A helical minibinder against a RICIN domain-containing protein from Paenibacillus

A tryptophan sits on a strand of our target, beside loops rich in glycine, threonine and asparagine. The target is a RICIN domain-containing protein from Paenibacillus, and its partner here was a minibinder of 76 residues. Every structure and every change in binding that follows was computed, and none was measured.

The target sequence: MDFFDLTPAEPAAWTGSIYKLINPNSGKGLDVAGGERGNGTNVQIWEDNNTSAQEWRVTSLGDGAYTLINPNSGRALDVAGTGTADGTNVHIWDDFGGNPAQRWAIIRSNNGYKLINPNSGKALDVAGGGTANGTNVQIWSDYGNAAQTWQLYRK

The starting binder: RSREELVRIAERVLRLYERQFEELIAGGDLELTDSFAPHLEMVFDNILANTPSPESRRLIRRLRRKIRRYRRRRAQ

Predicted complex (target, then binder):
């Protein structure tokens, strides 16, 4: 039986396609809480449920960084208040074309990738390395650990 | 990153966001511009709480005046 390759694509191949982002440590996906659309809606991990809440369009900004846009809302993965501190929350907000809060470098790490916000130098992080549904997602100092590893699967 | 480096980042972010706010106003997308103002206010809160400087305070005051001016015109 022929099956599509589920491994993450190369960065240049990310552009324009919709992905789910799975944290292998938890087996859970990057999720817009409740599938809601409004500015400030929280982002968490949740069981891979193949819903629009877990869809992210990955678009190159042309300089090695990307935006991640949830197509259901049209809103970008956004570091709240453009913060730089460990534990700064991540949510969705209107797409401003890749401003410092909304830029992500996608870098090979472990058996996947880490997503680094260049403004802060910090990684997209599952809080406390948690594995439960609803565990918060934040930025944190880049340790290249399991809480900061994501596999990108094209939908 | 040192505190001094974080302060410089904050000041650079404020200048970039001032330009972006001006560009959004000039571009005429009123809904997007309306959304950018509360985003800026969140940025001000973070900077004032974590990495304030005399320069960032000046930039924040200037941007707050621009936001007020925009909101007044929007309400007319």
């Amino acid at each position: 039986m022929d099956f599509f390759d589920l491994t993450p694509a190369e960065p240049a191949a990310w552009t324009g396609s919709i992905y789910k982002l799975i944290n292998p440590n938890s087996g859970k996906g990057l999720d817009v809480a409740g599938g809601e659309r409004g500015n400030g809606t929280n982002v968490q991990i949740w069981e891979d449920n193949n819903t629009s809440a877990q869809e992210w369009r990955v678009t190159s900004l042309g300089d090695g960084a990307y935006t991640l846009i949830n197509p259901n809302s049209g809103r970008a993965l956004d570091v709240a208040g453009t913060g730089t501190a460990d534990g700064t929350n991540v949510h969705i907000w209107d797409d401003f074309g890749g401003n410092p809060a909304q830029r992500w470098a996608i870098i090979r790490s472990n058996n996947g990738y880490k997503l680094i916000n260049p403004n802060s130098g910090k990684a997209l992080d599952v809080a406390g390395g948690g594995t439960a549904n609803g565990t918060n997602v934040q930025i944190w100092s880049d340790y290249g650990n399991a809480a900061q590893t994501w596999q990108l699967y094209r939908k | 990153r040192s505190r001094e480096e974080l302060v410089r980042i904050a000041e650079r972010v404020l200048r970039l966001y001032e330009r972006q706010f001006e560009e959004l106003i000039a571009g005429g997308d009123l809904e997007l511009t309306d959304s950018f103002a509360p985003h800026l206010e969140m940025v001000f809160d973070n900077i004032l709480a974590n990495t304030p400087s005399p320069e960032s305070r000046r930039l924040i005051r200037r941007l707050r005046r621009k936001i007020r001016r925009y909101r007044r015109r929007r309400a007319q």

Each design was made from the best one so far, which we will call the incumbent. The starting binder had no reliably predicted position on the target.

We began with S35D, in the binder's second helix, where the serine had no contacts we could trust. Once this swap was made, the predicted interaction was undermined. The aspartate variant could not be placed reliably either, so the cause remained unclear, and Ser35 stayed.

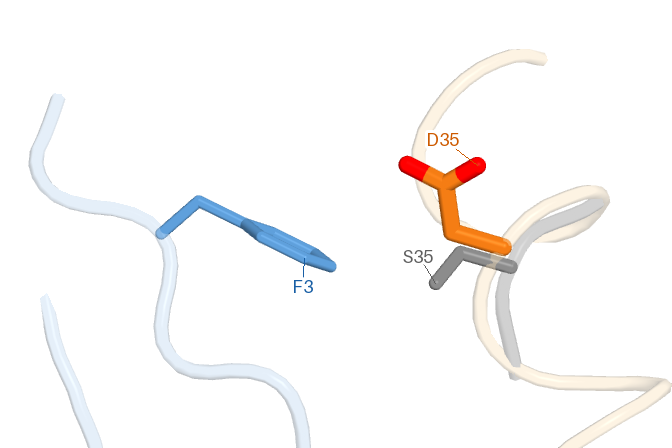
S35D near the target's Phe3, with the old binder laid onto the new pose, the old side chain gray, the new one orange and target residues blue. The close-ups each come from a single predicted structure, whose polar contacts are dashed; a bond that most other predictions lack is treated as absent in the text.

L16I/Q20I changed two first-helix residues, neither with known partners yet. When the pair was introduced, the modelled complex was about as tight as before. Ile16 rested on the target's Pro100 and Ile20 grazed its Asn99, but these contacts brought no clear advantage, and neither swap was kept.

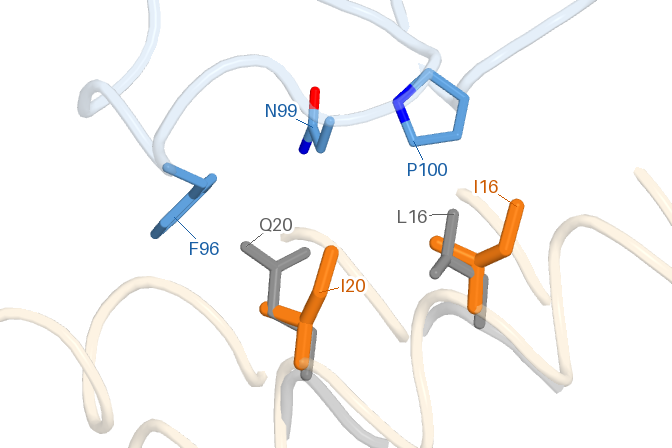
L16I/Q20I beside the target's Phe96, Asn99 and Pro100.

Q20M replaced that same unplaced glutamine on its own. With this variant, binding was expected to increase relative to the incumbent. Met20 lay against the target's Asn99, perhaps because a long, flexible, nonpolar side chain could settle where the shorter, branched isoleucine had hardly reached. This became the incumbent, and it gave us an interface to read.

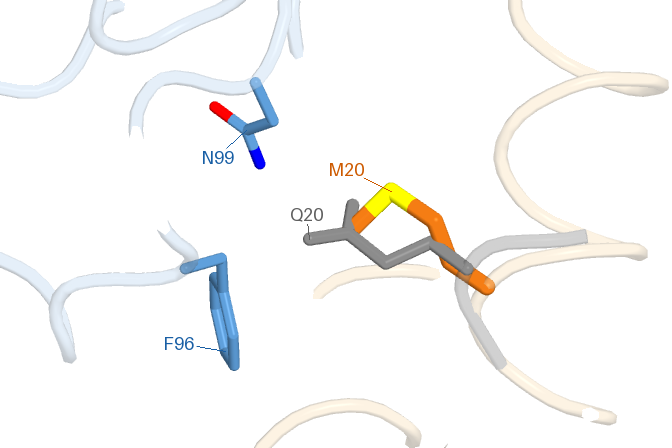
Q20M with the target's Phe96 and Asn99.

Y17H altered a first-helix tyrosine that hydrogen-bonded to the target's Thr82 and Asn99 and pressed against both, as well as Pro100. The binder bearing it underperformed the incumbent in the prediction. It had no dependable pose, suggesting that the smaller histidine could not reproduce tyrosine's broad ring and far-reaching hydroxyl. Tyr17 stayed.

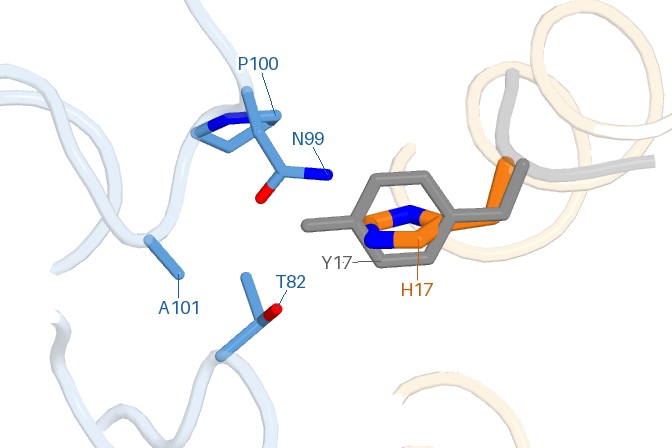
Y17H among the target's Thr82, Asn99, Pro100 and Ala101.

In R1A/L16F, the binder's terminal arginine had hydrogen-bonded to the backbone of the target's Asn119, and its leucine had leaned on Pro100. The resulting complex was predicted to hold less tightly than the incumbent, and its arrangement became uncertain. The missing hydrogen bond, the bulkier ring or both could have been responsible. We kept neither swap.

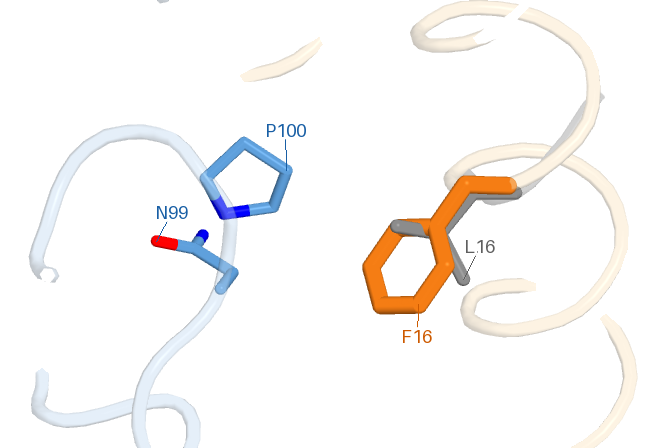
L16F, one of the paired swaps, near the target's Asn99 and Pro100.

F36Y added a hydroxyl to a second-helix ring that lay against the target's Phe96. We examined computed binding, and the result was a loss relative to the incumbent. No trustworthy placement emerged. A polar group may have been unwelcome at this nonpolar contact, and Phe36 remained.

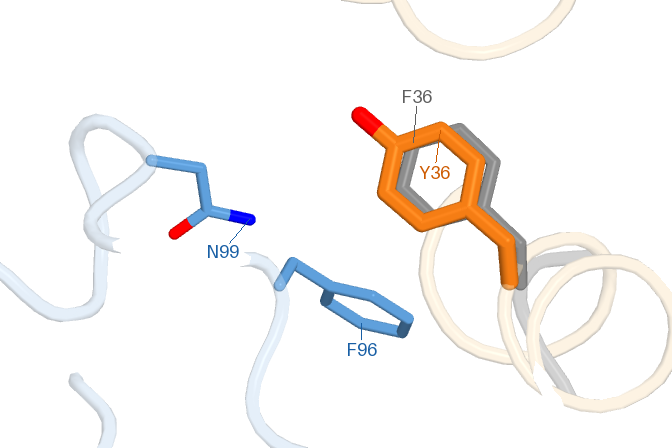
F36Y beside the target's Phe96 and Asn99.

I9R put a long, charged side chain in the first helix, where isoleucine had just brushed the target's Asn119. Once it was made, the modelled interaction was weakened and the pose became unreliable. So faint an original contact did little to explain the result. Ile9 was retained.

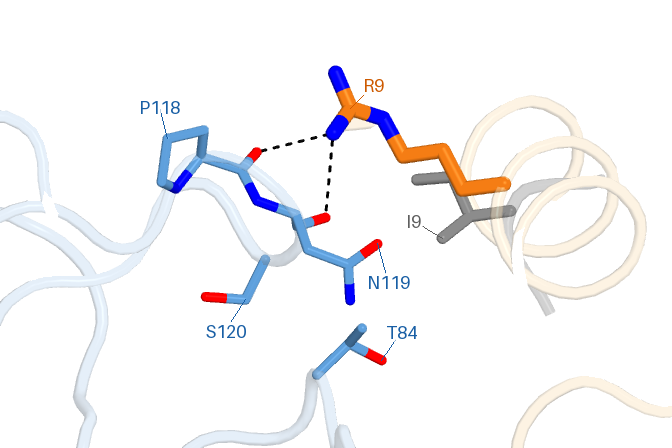
I9R near the target's Thr84, Pro118, Asn119 and Ser120.

L16I/Y17F changed the leucine on the target's Pro100 and the tyrosine bonded to its Thr82 and Asn99. When these swaps were introduced, the predicted complex was weaker, with no settled position for the binder. Phenylalanine lacks the hydroxyl for those hydrogen bonds, making it the natural suspect, though the isoleucine could have contributed. Both were dropped.

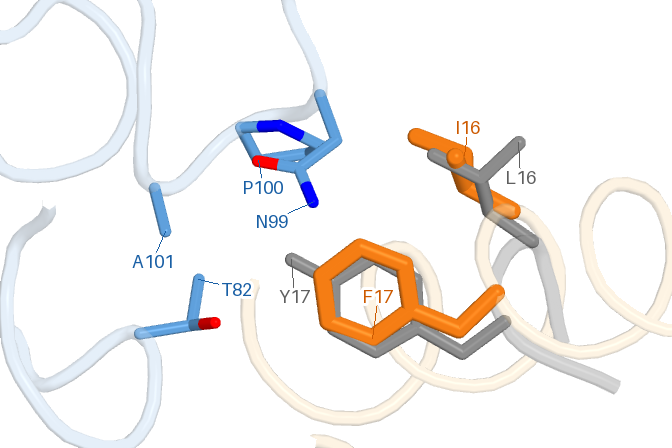
L16I/Y17F with the target's Thr82, Asn99, Pro100 and Ala101.

P38E replaced a second-helix proline that sat against our opening tryptophan, the target's Trp93. For this variant, binding was expected to rise above the incumbent's. Glu38 also lay against Trp93, while the binder's His39 lost its contact with that ring, so the contacts alone did not explain the gain. Proline lacks the backbone amide hydrogen that helices use, and removing it may have steadied this one. The swap joined Q20M in the new incumbent.

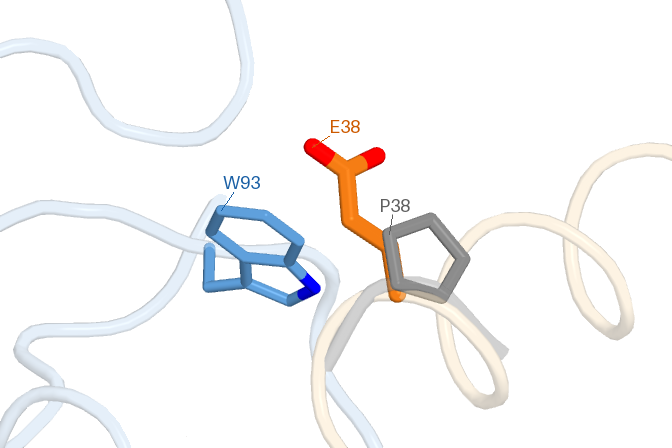
P38E next to the target's Trp93.

L16N/Y17A returned to the binder pair covering the target's Thr82, Asn99 and Pro100. The binder bearing these swaps fell far below the incumbent in the prediction, and could not be positioned with any certainty. Giving up a nonpolar side chain, a ring and its hydroxyl together probably stripped this patch of its support, although we could not divide the blame. Neither was kept.

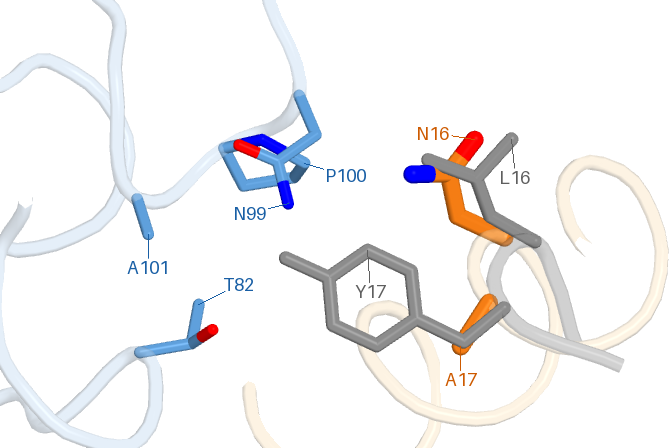
L16N/Y17A facing the target's Thr82, Asn99, Pro100 and Ala101.

R1W replaced the terminal arginine, which by now hydrogen-bonded to the backbone of the target's Pro118 and Asn119. This complex was computed to be less tight than the incumbent. Trp1 bonded to the backbone of the target's Ser120 and lay across Ser120 and Gly121. That apparently did not make up for arginine's flexible reach and multiple hydrogen-bond donors, so Arg1 stayed.

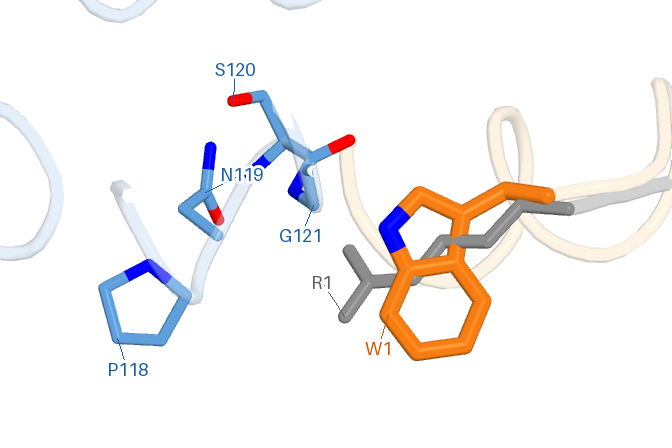
R1W along the target's Pro118, Asn119, Ser120 and Gly121.

S35L/V43Y changed two second-helix residues. The serine had hydrogen-bonded to the target's Asn39, Trp93 and Asp94, and the valine had nestled against its Gly81. For predicted binding, the result was a large loss, and no credible pose remained. Leucine could not supply serine's side-chain hydrogen bonds, and tyrosine may have crowded the glycine loop. Either could have done the damage, and both were discarded.

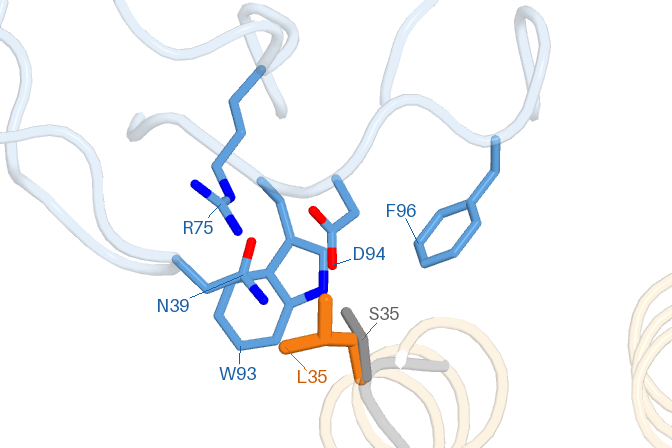
S35L, with the variant laid onto the earlier design's pose, near the target's Asn39, Arg75, Trp93, Asp94 and Phe96.

R1L again replaced the arginine bonded to the backbone of the target's Pro118 and Asn119. Once this swap was made, the computed interaction was undermined. Leu1 only skimmed the target's Ser120. Together with the tryptophan result, this suggested that the loop preferred arginine's hydrogen bonding to nonpolar bulk, and we kept Arg1.

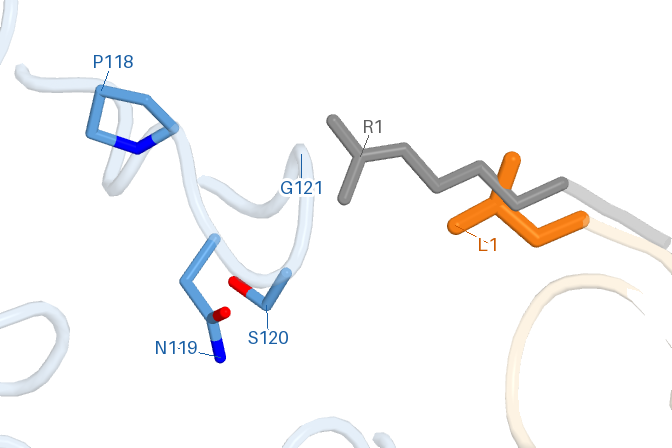
R1L beside the target's Pro118, Asn119, Ser120 and Gly121.

L16W enlarged the binder residue resting on the target's Pro100. When it was introduced, the modelled complex was much weaker. Yet Trp16 still covered Pro100, and the binder's Met20 gained a contact with the target's Phe96. The contacts did not account for the drop, though the large ring may have strained the fit. Leu16 stayed.

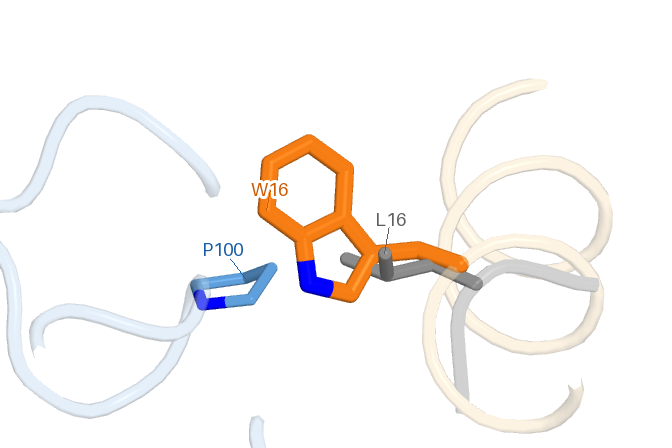
L16W with the target's Pro100.

V43T/N46E changed two second-helix residues that touched the target's Gly81, with the asparagine also hydrogen-bonding to the backbone of Ala80 and Gly81. With this variant, binding was expected to increase greatly. Thr43 hydrogen-bonded to the target's Thr82, while Glu46 gave up the backbone bonds and lay along Gly81 and Gly83. Elsewhere, the binder's Leu6 met the target's Thr84, and its His39 traded a hydrogen bond with Thr82 for one with Asp78 and regained Trp93. Threonine offers a hydroxyl in a valine-sized shape, which plausibly suited this polar loop, but neither swap could be credited alone. Both entered the incumbent.

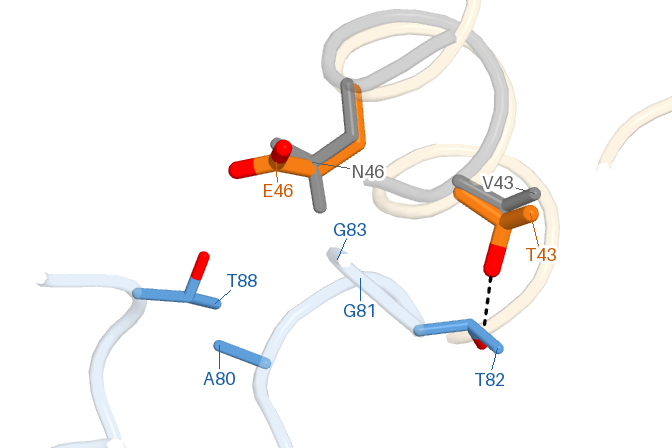
V43T/N46E by the target's Ala80, Gly81, Thr82, Gly83 and Thr88.

H39I replaced the second-helix histidine that bonded to the target's Asp78 and touched its Trp93 and Phe96. The binder bearing it was predicted to underperform the incumbent by a wide margin, and its placement became doubtful. Isoleucine probably could not stand in for a flat ring that both met aromatic neighbours and hydrogen-bonded to an acid. His39 remained.

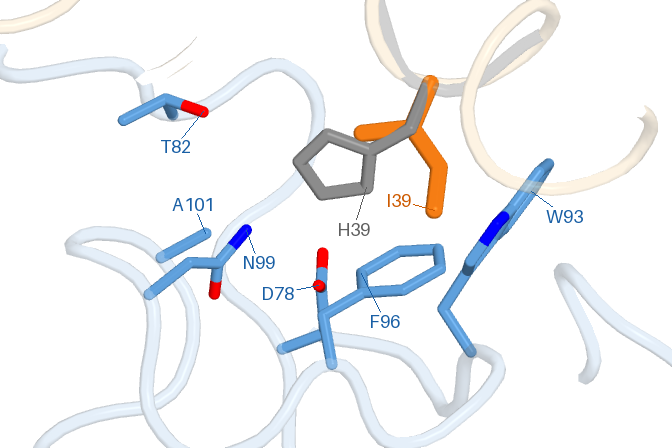
H39I, with the variant laid onto the earlier design's pose, among the target's Asp78, Thr82, Trp93, Phe96, Asn99 and Ala101.

The best design overall therefore carried Q20M/P38E/V43T/N46E. It was predicted to bind far better than the start, with a confidently modelled interface.

Its sequence: RSREELVRIAERVLRLYERMFEELIAGGDLELTDSFAEHLEMTFDEILANTPSPESRRLIRRLRRKIRRYRRRRAQ

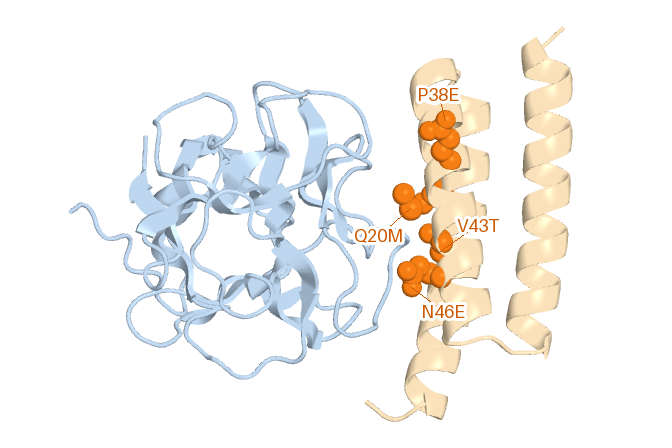
The whole final complex, with the target pale blue, the binder pale orange and the side chains that differ from the start as orange spheres.

So what did this target want? Around its Trp93, the predictions favored a small hydrogen-bonding Ser35 reaching Asn39, Trp93 and Asp94, a polar His39 ring reaching Asp78, glutamate over proline at binder position 38, and a nonpolar Phe36 against Phe96. At the target's Thr82, Asn99 and Pro100, they favored Tyr17 with its hydroxyl, flanked by a moderately sized Leu16 and a flexible Met20. The target's glycine-rich loop suited Thr43 and Glu46 as a pair, and the backbone from Pro118 to Ser120 suited the donors of Arg1. The binder's Leu6, Val13, Leu32 and Met42 added nonpolar contacts but were never varied.

The predictions argued against a large ring at binder position 16, arginine at 9, aspartate at 35, a hydroxyl at 36, and nonpolar replacements for Arg1 or His39. Above all, they favored keeping the side chains that could both fit closely and hydrogen-bond to this target.